# Designing a minibinder against acyl carrier protein

The target is acyl carrier protein from Porphyromonas gingivalis.

Target sequence: MSEVEKKVIDLVVDKLNVEASEVTREASFSNDLGADSLDTVELMMNFEKEFNMSIPDDQAQEIKTVGDAIDYIEKNLK

Starting binder: MSESEKEELKRRVRSAARDALELLDDPEDRDEIRDFVERVEEKVDNGAYDDVSAERSAELLGSTIRRIAEEFLAR

All structures here are computed, so every effect on binding is a prediction rather than a measurement.

## Step 1: E38D

If we make E38D in the starting binder, our first reference, do we lose affinity?

Prediction: No, affinity is roughly kept. Neither glutamate nor the shorter aspartate at this helix 2 position holds a lasting contact with the target. Binder V52 shifts from target M45 to K49, to no evident effect. The reference stands.

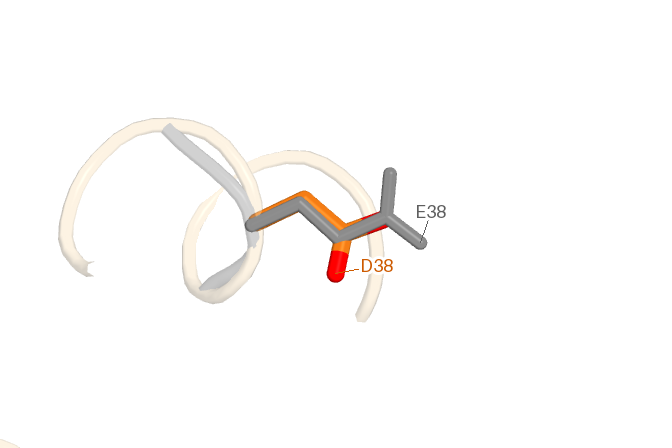
Binder E38D, old side chain gray and new orange, with no target residue (blue in other close-ups) near enough to draw. Each close-up shows one of several predicted models, with close polar atoms joined by dashes; the discussion ignores those that don't recur across predictions.

## Step 2: L61S

L61S would impair recognition of the target. True?

Prediction: True, and severely. Binder L61, in helix 3, rests against target M45, whereas the serine variant cannot be placed reliably on the target. A small polar side chain probably removes hydrophobic packing that supports the interface or the binder's fold. Leucine stays.

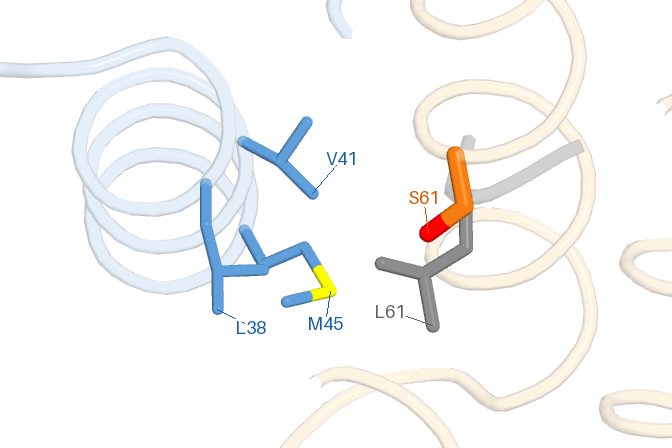
Binder L61S with target L38, V41 and M45.

## Step 3: S57A

In your view, is S57A a gain or a loss for binding?

Prediction: Seemingly a slight gain. Serine and alanine at this helix 3 position both only graze target M45, so contacts do not explain it. Alanine's preference for helices may help. This variant becomes the reference.

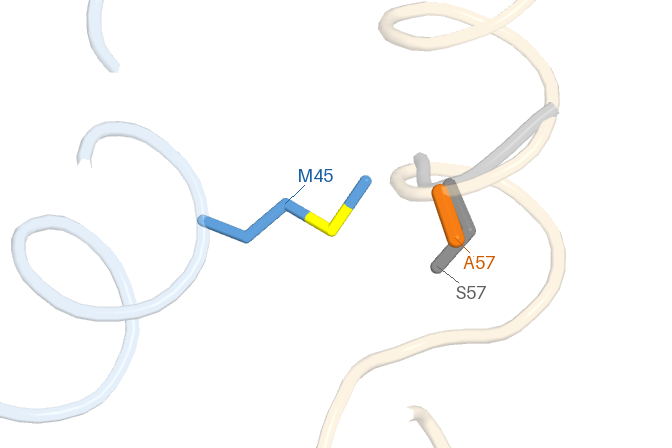
Binder S57A with target M45.

## Step 4: R56H

Could you tell me whether R56H loses or gains affinity relative to the reference?

Prediction: It loses affinity. Binder R56, in helix 3, lies against target E48, forms a salt bridge with it and hydrogen-bonds to the backbone of target I55. Histidine hydrogen-bonds to both but, being shorter and mostly neutral, gives up the salt bridge, a likely cost.

Elsewhere, binder E59 and L60 pick up contacts with target D57 and V41 respectively, while binder K43 nears the similarly charged target K15. We keep arginine.

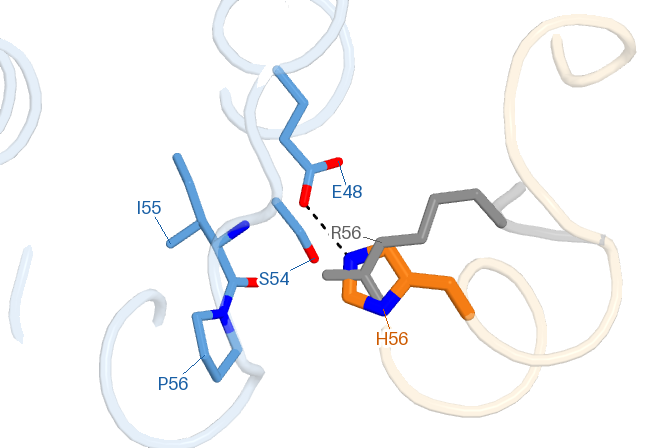
Binder R56H with target E48, S54, I55 and P56.

## Step 5: V52L

Compare the V52L variant with the reference: which binds more tightly?

Prediction: The V52L variant. Valine in this binder loop only brushes target M45, while the longer leucine settles against target M45, N46 and K49. That reach may help, although more contact need not mean a better design. The replacement is carried forward.

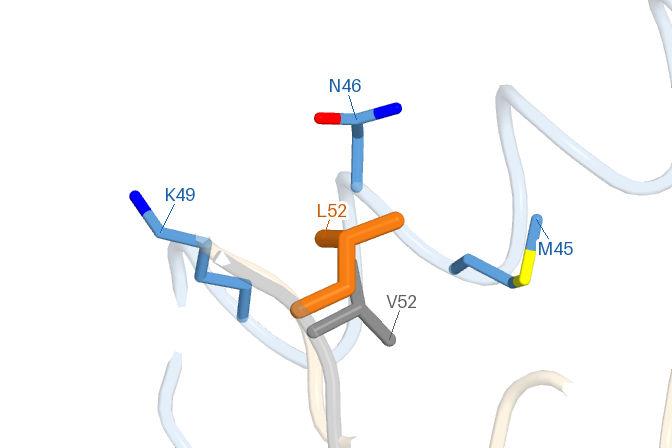
Binder V52L with target M45, N46 and K49.

## Step 6: R67H

If we make R67H, do we lose affinity?

Prediction: No, we gain a little. Binder R67, in helix 3, forms a salt bridge with target D57 and touches target Q61. Histidine hydrogen-bonds to D57 and lies against both residues, so the fit of its ring may make up for the lost charge pair. H67 joins the reference.

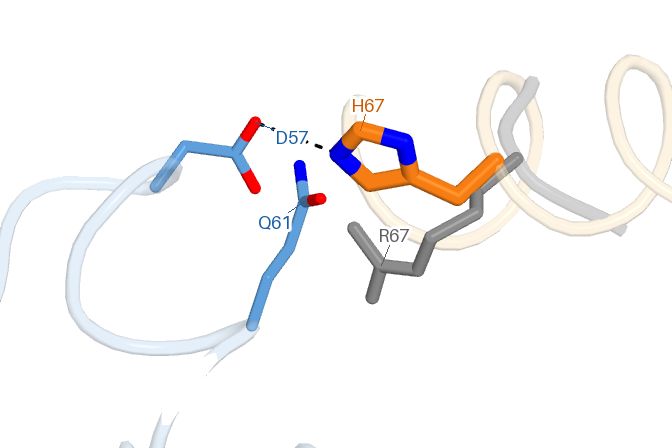
Binder R67H with target D57 and Q61.

## Step 7: S63N

S63N would impair recognition of the target. True?

Prediction: Not true; recognition would improve. In helix 3, serine's hydrogen bond to target D57 gives way to asparagine's packing against it, and binder R66 gains a salt bridge to the same aspartate. The benefit may therefore be partly indirect. We adopt N63.

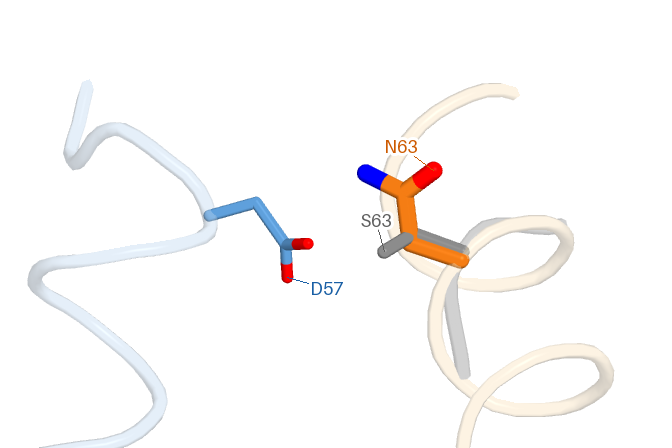
Binder S63N with target D57.

## Step 8: A20G

Would you call A20G a gain or a loss for binding?

Prediction: Seemingly a slight loss. Neither residue at this helix 1 position steadily touches the target, but flexible glycine may loosen the helix. Binder R66 also loses its salt bridge to target D57, and binder K43 approaches the positive target K15. Alanine stays.

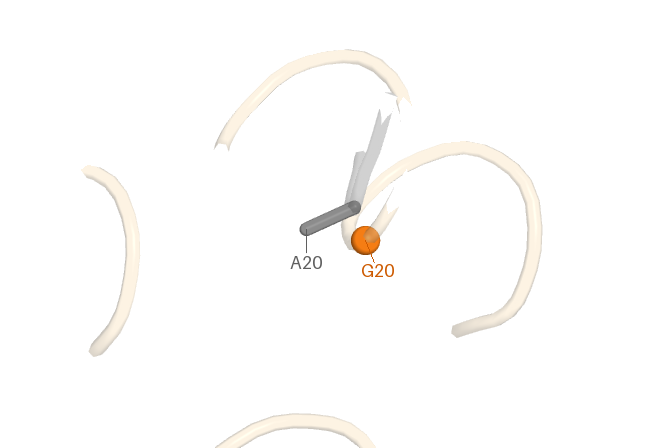
Binder A20G, with no target residue close enough to show.

## Step 9: R39Q

Can you tell me whether R39Q loses or gains affinity against the reference?

Prediction: Neither, to any clear degree. Binder R39, in helix 2, pairs with target D36 and leans on target L38. Glutamine keeps only the L38 contact, suggesting that this salt bridge is dispensable. The reference is unchanged.

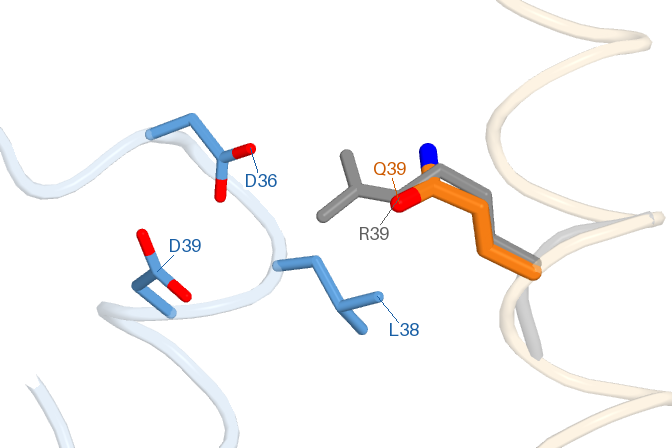
Binder R39Q with target D36, L38 and D39.

## Step 10: H67N

Set the H67N variant beside the reference: which binds more tightly?

Prediction: The reference does. Asparagine preserves the hydrogen bond to target D57 but lacks histidine's packing against target D57 and Q61. Binder N63 and R66 also let go of D57, so a hydrogen bond alone seems insufficient here.

Farther away, binder V40 and R56 gain packing with target L38 and E48 respectively, and binder D51 trades packing against target K49 for a backbone hydrogen bond. We retain histidine.

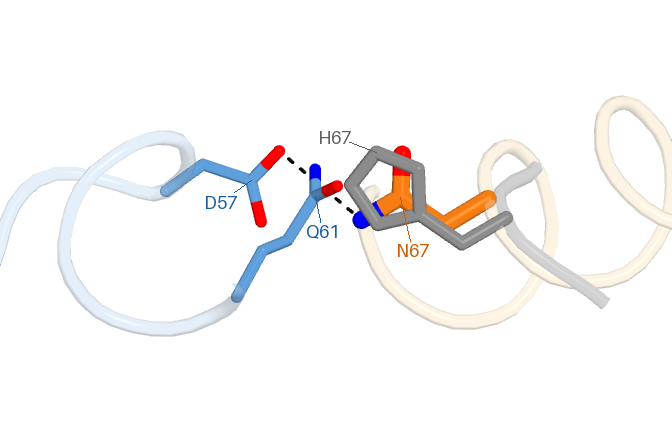
Binder H67N with target D57 and Q61.

## Step 11: K43H

If we make K43H, does affinity fall?

Prediction: No, it holds about level. Both side chains reach target L38 from helix 2, and histidine replaces lysine's salt bridge and packing with target E42 by a hydrogen bond, apparently an adequate substitute. Binder A57 gains contact with target M45 as binder L61 leaves target V41. The reference keeps lysine.

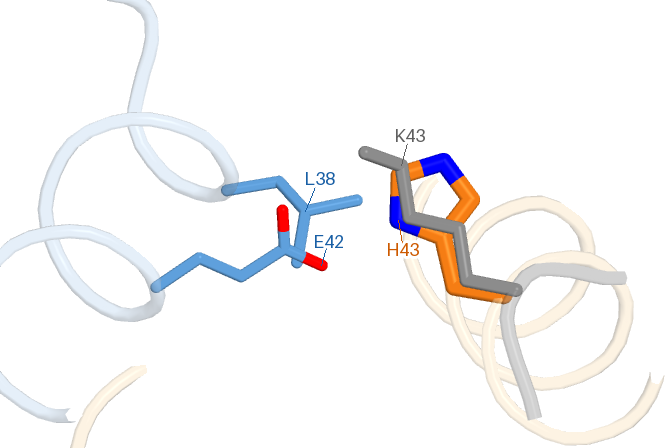
Binder K43H with target L38 and E42.

## Step 12: L52V

L52V would impair recognition of the target. True?

Prediction: Not true; recognition stays about steady. Restoring valine gives up target N46 and K49 and leaves only a glancing touch on M45. Binder T64 also loses target V41, and binder K43 nears target K15.

The contacts do not explain why reversing step 5 costs so little; perhaps the replacements adopted since then make leucine less important. L52 remains in the reference.

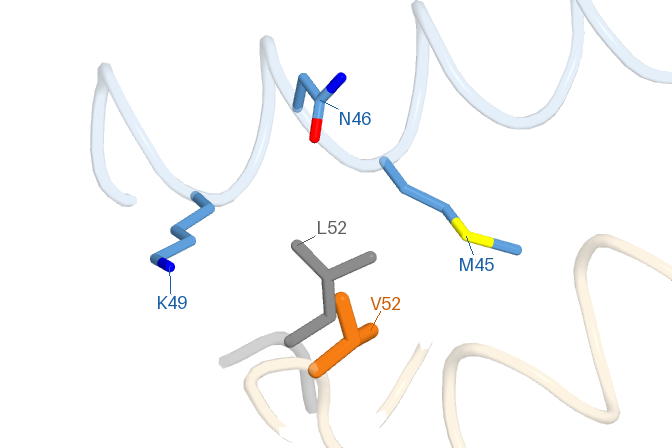
Binder L52V with target M45, N46 and K49.

## Step 13: F72L

Is F72L, in your judgment, a gain or a loss for binding?

Prediction: Seemingly a wash. Neither hydrophobic residue at this helix 3 position engages the target consistently. Binder K43 loses contact with target L38, and binder R56 its hydrogen bond to the target I55 backbone, without evident cost. Phenylalanine stays.

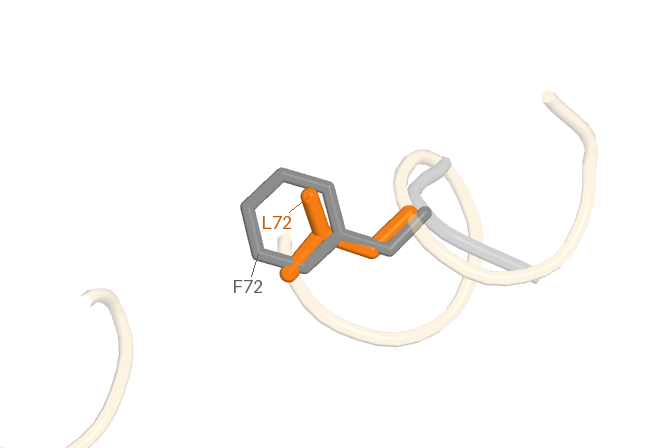
Binder F72L, with no target residue near enough to appear.

## Step 14: R56H

Could you tell me whether R56H loses or gains affinity relative to the present reference?

Prediction: It loses a great deal. Histidine now touches and hydrogen-bonds to target S54, abandoning arginine's links to target E48 and I55. Binder L60 moves from target M45 to D57, while binder T64 and R66 lose target V41 and D57 respectively. Both tests of histidine remove the E48 salt bridge, which suggests that it anchors helix 3. We keep arginine.

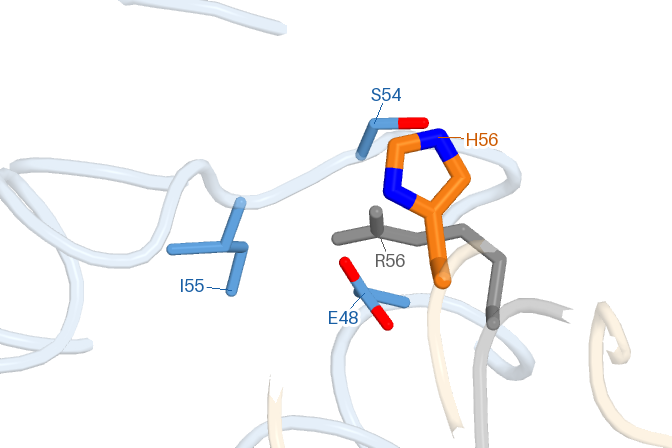
Binder R56H with target E48, S54 and I55.

## What does this target want from a binder?

The best design carries V52L+S57A+S63N+R67H and is predicted to bind far better than the start.

Final binder: MSESEKEELKRRVRSAARDALELLDDPEDRDEIRDFVERVEEKVDNGAYDDLSAERAAELLGNTIRHIAEEFLAR

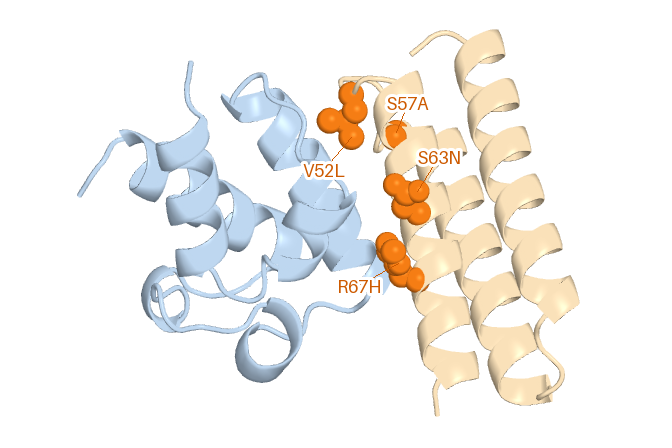
The final complex, target pale blue and binder pale orange, with side chains that differ from the start as orange spheres.

The predictions favor a binder whose helix 3 offers arginine at 56 to target E48 and leucine at 61 to the hydrophobic patch around target V41 and M45. Near target D57 and Q61, they favor histidine at 67 and asparagine at 63, with binder R66 supplying a salt bridge. Alanine at binder position 57 helps slightly, while leucine's advantage at 52 depends on context.

Binder positions 39 and 43 tolerate glutamine and histidine respectively, each keeping contact with target L38. Binder F36, Y49, D51, L60, T64 and I68 also line the modelled interface, but their preferences are untested.

Above all, the predictions argue against serine at binder position 61 and histidine at 56, then against asparagine at 67 and, mildly, glycine at 20.